Reading side-chain replacements in a minibinder against a Limnohabitans protein

The target was a mannosyl-glycoprotein endo-beta-N-acetylglucosamidase-like domain-containing protein from Limnohabitans, possibly just one domain of it.

Target sequence: MRMSNWSRHILTGLGVIFSITTTCTQAQPLGKINQDLVEAVFVEICRLNIQQPDMVMRQAILETGWMRAPFLMKRQNLFGFRNSSYLIFNQWQDSIVYYKSWQDKHYNANEHKDYGGFLKSIRYASAGYMEHLRKIQWTKSCPDQASIAPDSPRTNDSPATSTTGE

Starting binder, 73 residues: MEELKPIDLTDEEFSELFGHPATLPDDDGELEEIIQETFEALEDMGYDVDDAMKARIRRILRKLEEEEKKERQ

Predicted complex (target, then binder):
């Protein structure tokens, strides 16, 4: 039995179900840093293999005031992307995907070993912007990508045997 | 109408919420749009954004934008 286009259109309009992102506001006081969100942003930056992830994380922190800026967070826009107006994303992870796509098109690590130099070469950053990035205290590194196992089917682990084999 | 949450931040804490001045537009019309969106976002989060708070937020954002202009000079 197939749903009619009307029902699907209504469900699509009500796709707001996951868009209840705005309703999550009751979770955190306005001025307090949500450390879980901050860590989740970095995890996503790492997961997408974004180059220079420490600098990119510092950009997100700088742009959003530690993921708190109301107008950017309402738009789910961690990097302040805009054309004629600031972009609106369905969820903040999408703004990181957007950053990855932009970085893949514009950043060549062979031409610029220093990411700050890259950002200046395309007029993304002024000297003042770079000074503020250096002041952001973010020193975590992404885990080694080689240690992230690809999704391999189970192997079967009923191996309780093997570990206790003794 | 539900109870509205008060905004209990100093001006300095408010300024930190808006991020770096370079993220603010340097055009007054665009800045006014960001100011209005900030009011809407705070209201959507359940905060009380009365006229006095709106005037306060506007002063903070314009001060940040002026700081950005100085950094460009």
């Amino acid at each position: 039995m197939r749903m009619s286009n009307w029902s699907r259109h209504i469900l699509t309009g009500l796709g707001v179900i996951f868009s209840i992102t705005t309703t999550c506001t009751q979770a955190q006081p306005l001025g307090k840093i949500n450390q879980d969100l901050v860590e989740a942003v970095f995890v996503e930056i790492c997961r997408l293999n974004i180059q220079q992830p420490d600098m990119v994380m510092r950009q997100a922190i700088l742009e959003t005031g530690w993921m708190r800026a109301p107008f950017l967070m309402k738009r789910q826009n961690l990097f302040g992307f805009r054309n004629s107006s600031y972009l609106i994303f369905n969820q903040w992870q999408d703004s990181i995907v957007y950053y990855k796509s932009w970085q893949d098109k514009h950043y060549n690590a062979n031409e610029h070993k220093d990411y700050g130099g890259f950002l200046k070469s395309i007029r993304y950053a002024s000297a003042g912007y770079m000074e503020h990035l250096r002041k952001i205290q973010w020193t975590k590194s992404c885990p080694d990508q080689a240690s992230i196992a690809p999704d391999s089917p189970r192997t079967n682990d009923s191996p309780a045997t093997s570990t206790t084999g003794e | 109408m539900e109870e509205l949450k008060p905004i209990d931040l100093t001006d300095e804490e408010f300024s930190e919420l808006f991020g770096h001045p370079a993220t603010l537009p340097d055009d007054d019309g665009e800045l006014e749009e960001i100011i209005q969106e900030t009011f809407e976002a705070l209201e959507d989060m359940g905060y009380d954004v009365d006229d006095a708070m709106k005037a306060r937020i506007r002063r903070i954002l314009r001060k940040l934008e002026e700081e950005e202009k100085k950094e460009r000079q």

The target's site combined helical residues, including Leu62, Glu63, Pro70, Phe71, Lys74, Arg75, Tyr129 and His132, with loop residues such as Leu30, Arg68, Ala69, Arg82 and Tyr86. It offered both hydrophobic surface and several positive charges. All structures and binding effects here were inferred by computation, and none was observed experimentally. Each mutant was made from, and compared with, the best design so far, called the current lead.

From what the model said, T38S likely diminished binding. The binder's Thr38, in helix 2, had only grazed the target's Phe71, and the serine mutant could not be docked reliably. Serine keeps the hydroxyl but lacks the methyl group, so a little hydrophobic surface may have mattered here.

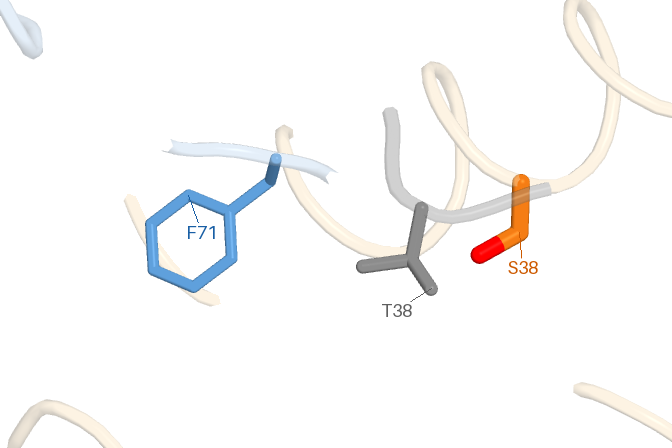
T38S overlaid on the earlier design's pose beside target Phe71, with the old side chain gray, the new one orange and target residues blue. The close-ups each come from a single predicted structure, whose polar contacts are dashed; only those that persist from model to model count as bonds in the text.

Within the binder, the E13D change decreased predicted affinity. Glu13, in helix 1, had no lasting contact with the target, yet the mutant's placement became uncertain. Aspartate has the same charge on a shorter side chain, and the contacts did not explain the drop.

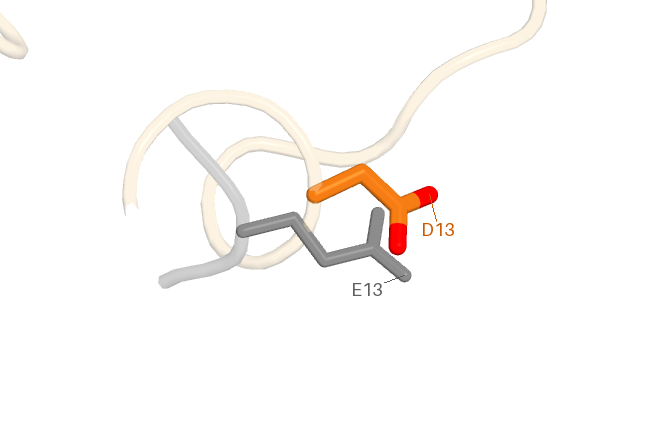
E13D, with no target residue near enough to draw.

Carrying E30Q and T38G, the binder was predicted to bind worse than the current lead, and it had no dependable pose. Glutamine could not reproduce the salt bridge from the binder's Glu30 to the target's Arg82, while glycine removed the side chain near Phe71 and tends to loosen a helix. Either helix 2 replacement could have been responsible.

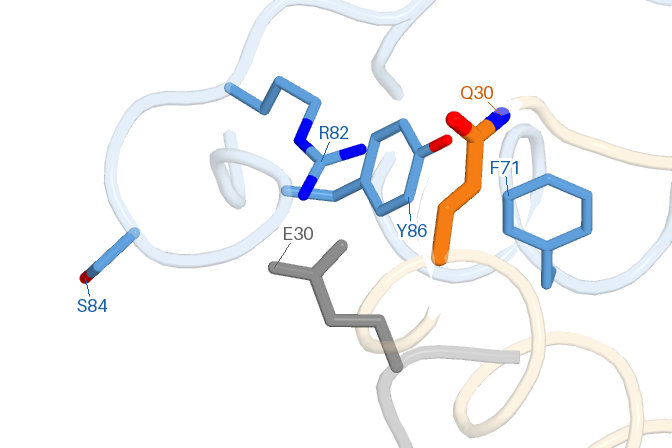
E30Q overlaid on the earlier pose, with target Phe71, Arg82, Ser84 and Tyr86.

By the model's account, L42I likely weakened binding. The binder's Leu42, in helix 2, had rested against the target's Leu30 and Pro70, whereas the mutant found no convincing placement. Isoleucine is equally hydrophobic but branches closer to the backbone, which suggested that shape mattered at this patch.

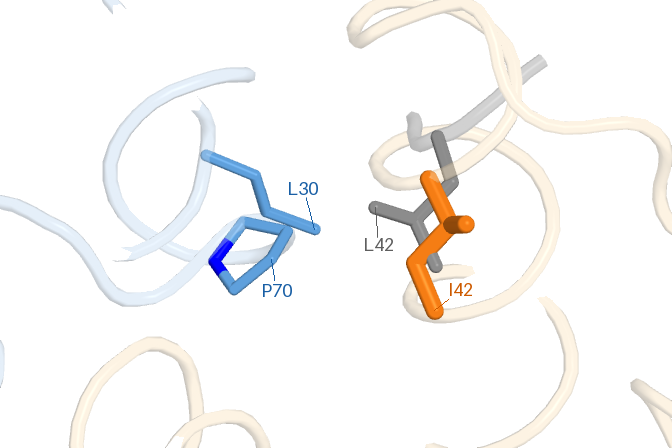
L42I overlaid on the earlier pose, with target Leu30 and Pro70.

The K5E change lowered the binder's computed affinity. Lys5 lay in the N-terminal loop without a consistent target partner, and reversing its charge left the docking unresolved. No lost contact accounted for this.

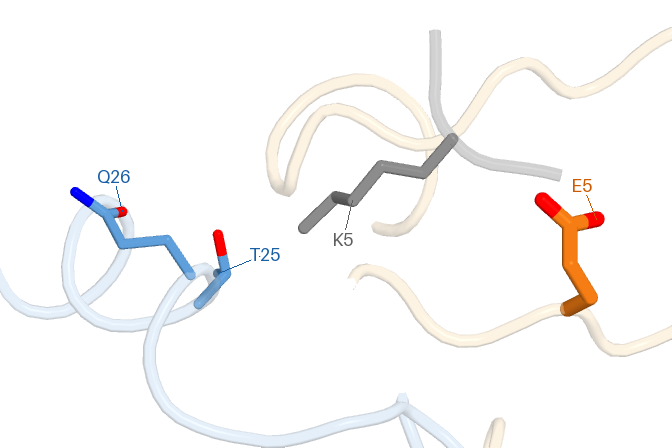
K5E overlaid on the earlier pose, with target Thr25 and Gln26.

With E16D and L17K, the binder was expected to bind far worse than the current lead. In helix 1, Glu16 had brushed the target's Gly65 and Arg68, while Leu17 lay against Leu30 and Arg68 and shared a backbone hydrogen bond with Ala69. No trustworthy pose remained. A lysine beside a hydrophobic leucine and a positive arginine seemed a poor match, though its effect could not be separated from that of E16D.

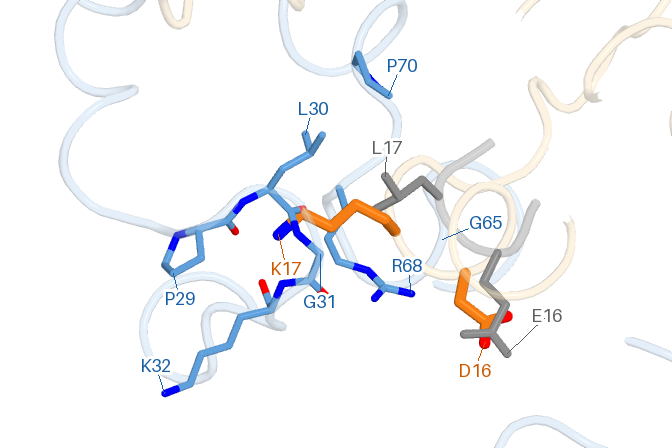
L17K and E16D overlaid on the earlier pose, with target residues including Leu30, Gly65, Arg68 and Pro70.

According to the model, A22P likely reduced binding. The binder's Ala22, in the loop between helices 1 and 2, had sat against the target's Tyr129, and the mutant's position was uncertain. Proline restricts the backbone and removes its amide hydrogen, either of which might have disturbed the loop's fit.

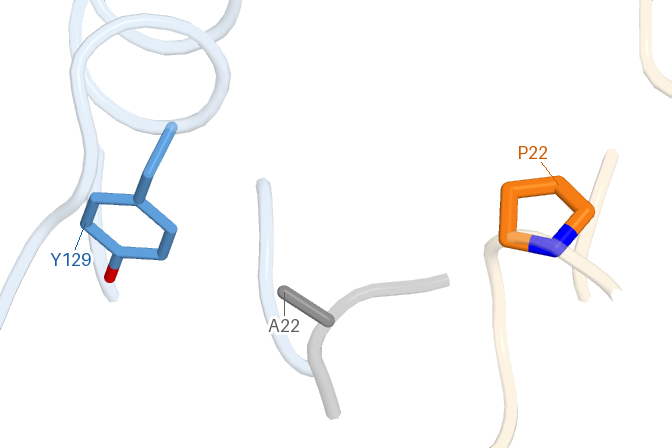
A22P overlaid on the earlier pose, with target Tyr129.

Together, T23S and G29P sharply decreased predicted affinity, leaving no reliable complex. The binder's loop residue Thr23 had touched the target's Glu63 and hydrogen-bonded through its backbone to Tyr86. Gly29, early in helix 2, had no regular partner. Exchanging flexible glycine for rigid proline was the more drastic replacement, but this pair alone could not assign the blame.

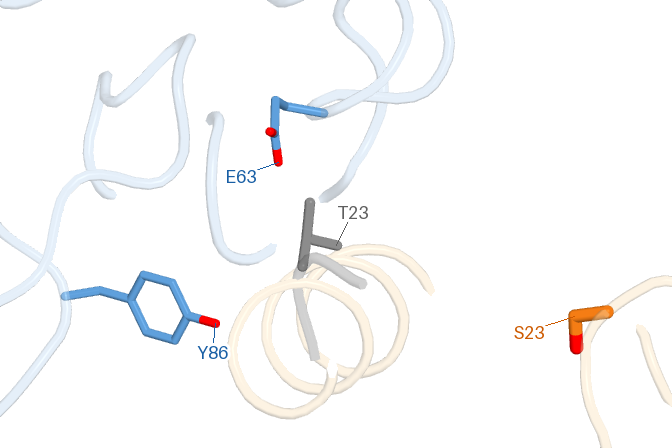
T23S overlaid on the earlier pose, with target Glu63 and Tyr86.

Carrying E37P, the binder was modelled as binding far worse than the current lead. Its Glu37 had formed a salt bridge with the target's Arg75, and the mutant could not be placed with confidence. Proline removed the charge and probably also disrupted the middle of helix 2.

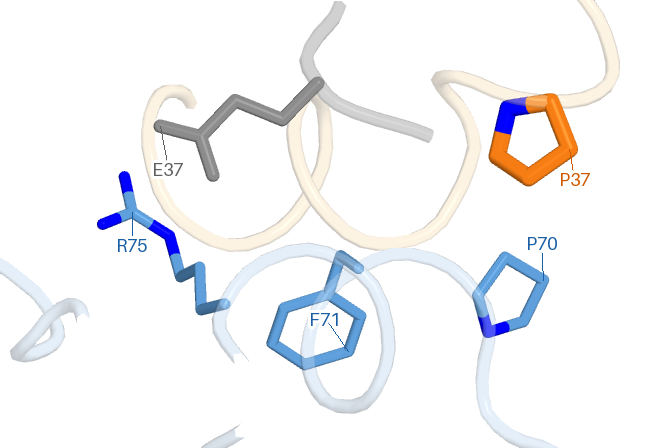
E37P overlaid on the earlier pose, with target Pro70, Phe71 and Arg75.

From what the model said, E37L likely diminished binding greatly, again without a credible pose. Leucine suits a helix well, so helix disruption could hardly explain both results at this position. Their common feature was the missing negative charge opposite the target's Arg75, which pointed to that salt bridge as important.

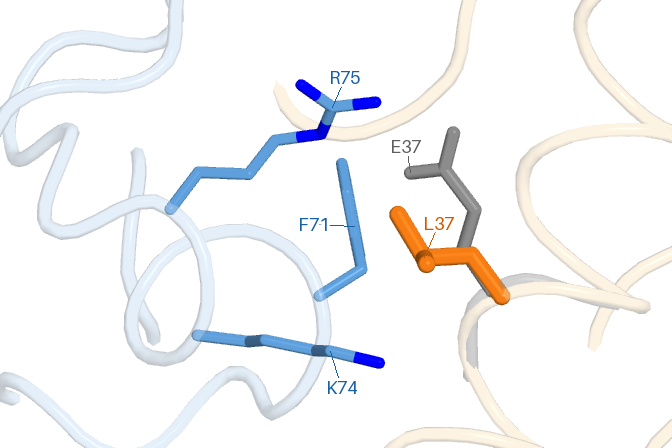
E37L overlaid on the earlier pose, with target Phe71, Lys74 and Arg75.

Within the binder, the E68L change greatly increased predicted affinity, and this mutant became the current lead. Neither glutamate nor leucine at this helix 3 position kept up a contact with the target. However, the pose shifted, bringing the binder's Phe18 against the target's Phe71 and its Thr38 against Pro70. Leucine may have altered how the binder's own helices settled, but the contacts did not reveal the cause.

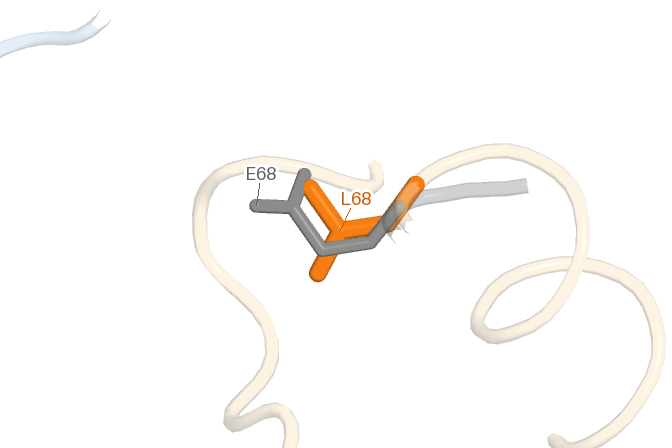
E68L, with no target residue within drawing range.

With I34F, the binder was predicted to bind less well than the current lead. Ile34, in helix 2, had touched the target's Phe71 and Tyr86, while phenylalanine retained only Phe71. The binder's Phe18 also left Phe71, and Thr38 left Pro70. The ring was probably too bulky to sit well against these aromatic neighbours.

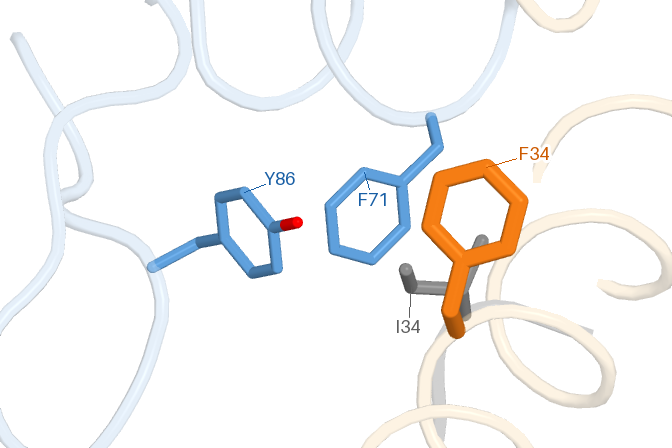
I34F, with target Phe71 and Tyr86.

The model indicated that L17W likely weakened binding a great deal. Tryptophan kept leucine's contacts with the target's Leu30, Arg68 and Ala69, and added Pro70. Elsewhere, the binder's Thr23 reached Tyr129 but lost its backbone hydrogen bond to Tyr86, and the Phe18 contact with Phe71 and the Thr38 contact with Pro70 disappeared. The large ring apparently gained local contact at the expense of the wider fit.

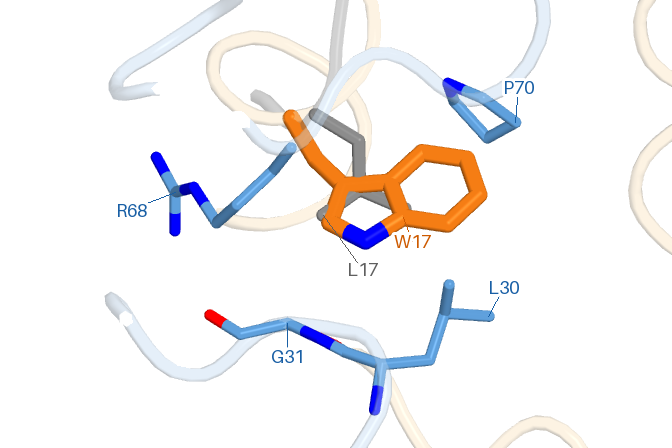
L17W, with target Leu30, Gly31, Arg68 and Pro70.

The I34V change left computed affinity about the same and was not kept. Valine, smaller than isoleucine but similarly branched, still met the target's Phe71 and Tyr86, which may be why it was tolerated. The binder's Thr23 gained contact with Leu62 and Tyr129, and its Glu30 settled against Arg82. Meanwhile, the backbone hydrogen bonds from His20 to Leu62 and from Thr23 to Tyr86 were lost, as was the Thr38 contact with Pro70.

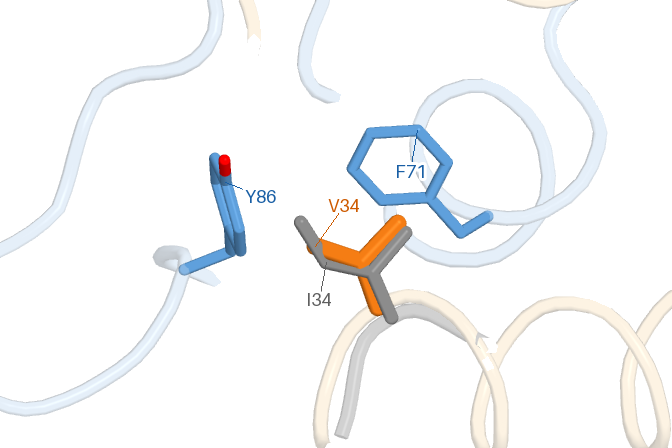
I34V, with target Phe71 and Tyr86.

Carrying T23S, the binder was predicted to bind better than the current lead, and took its place. Serine preserved the backbone hydrogen bond to the target's Tyr86 while giving up threonine's contact with Glu63. Dropping a methyl group may have eased the loop's fit beside that charged residue. This cast suspicion on G29P in the earlier pair, although that mutant had also lacked E68L.

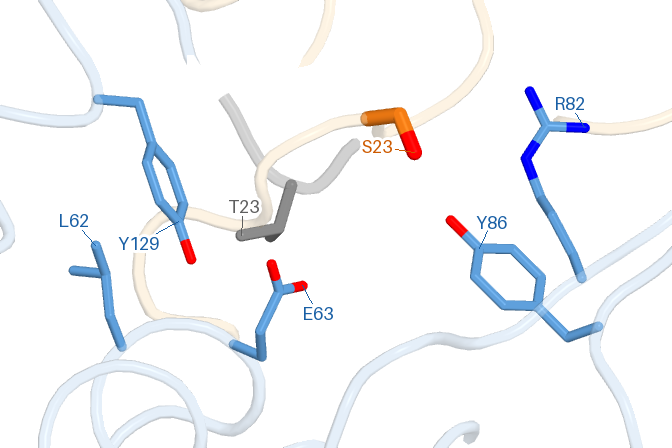
T23S, with target Leu62, Glu63, Arg82, Tyr86 and Tyr129.

From what the model said, E13D with L17M likely enhanced binding, and both were carried forward. The binder's Asp13 stayed clear of the target. Met17 kept the Leu30 and Arg68 contacts and the backbone bond to Ala69, and also reached Pro70. The gain came although Leu9 left the target's Gly31, Phe18 left Phe71, and His20 lost its hydrogen bond to His132. Tryptophan had reached Pro70 too, so methionine's slim, flexible shape was a more plausible advantage than that contact alone. Still, L17M was never tested singly, and E13D had been unfavorable only on the starting design, so the credit stayed with the pair.

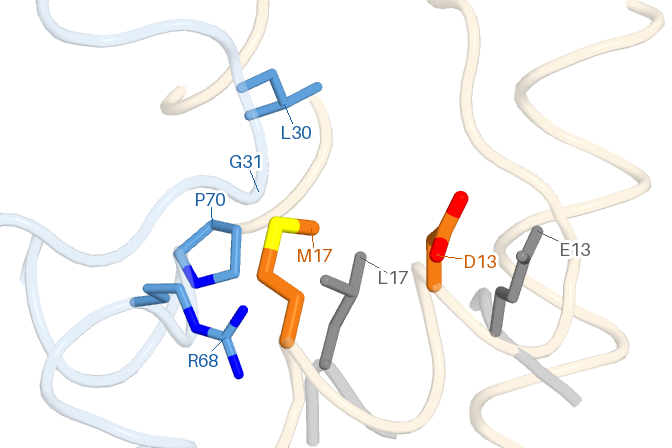
L17M and E13D, with target Leu30, Gly31, Arg68 and Pro70.

Within the binder, the K54R change did not appreciably alter predicted affinity, so the current lead stood. This helix 3 position stayed positive and had no stable target partner either way. The binder's Phe18 regained Phe71, Glu30 touched Ser84, and Glu71 hydrogen-bonded to His132, but these additions brought no clear benefit.

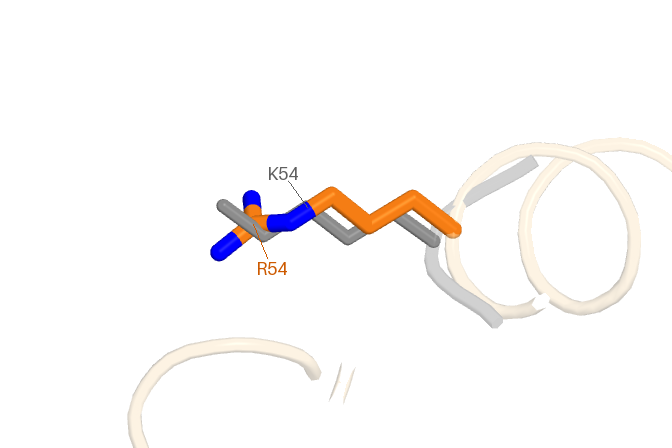
K54R, with no target residue close enough to show.

With G19F and L42W, the binder was expected to bind far worse than the current lead, and no reliable pose emerged. Its loop residue Gly19 had skimmed the target's stretch from Leu62 to Gly65, and Leu42 had lain against Leu30. Both replacements put large rings into probably limited space, and either could have crowded the interface.

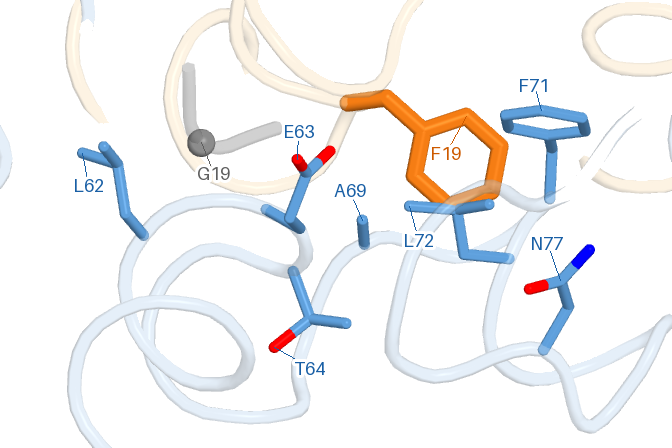
G19F overlaid on the earlier pose, with target residues including Leu62, Glu63, Thr64 and Phe71.

The best design overall therefore carried E13D, L17M, T23S and E68L. It was predicted to bind far better than the start, with a confidently modelled interface.

Final sequence: MEELKPIDLTDEDFSEMFGHPASLPDDDGELEEIIQETFEALEDMGYDVDDAMKARIRRILRKLEEELKKERQ

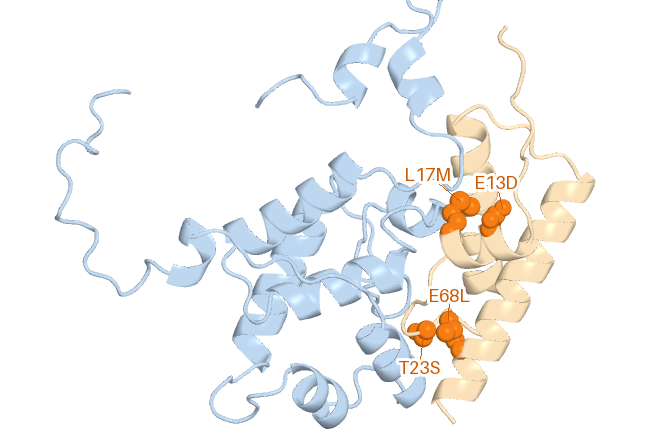
The whole final complex, with the target pale blue, the binder pale orange and side chains differing from the start as orange spheres.

For this target, the predictions favored moderately sized hydrophobic side chains at the core of the interface. The binder's Ile7, Leu9, Met17, Leu42 and Tyr47 gathered around the target's Leu30, while Met17, Phe18, Thr38 and Ala41 covered Pro70. Position 17 suited leucine or methionine, position 42 did better with leucine than isoleucine, and position 38 preferred threonine to serine. Position 34 accepted isoleucine or valine against Phe71 and Tyr86.

Around that core, the predictions favored acidic partners for the target's positive charges, most clearly the binder's Glu37 opposite Arg75. In the final model, Glu33 also paired with Arg75, and Asp44 with Lys74. The binder's loop held His20 against Leu62, Tyr129 and His132, with small side chains nearby: Ala22 at Tyr129, and Ser23 hydrogen-bonding to Arg82 and Tyr86. Leucine at 68 was strongly favored despite making no steady target contact.

The predictions argued against losing the charge at 37, proline at 22, and large aromatics at 17 or 34. Lysine at 17, proline at 29 and bulky rings at 19 or 42 also looked risky, although each appeared only alongside another replacement.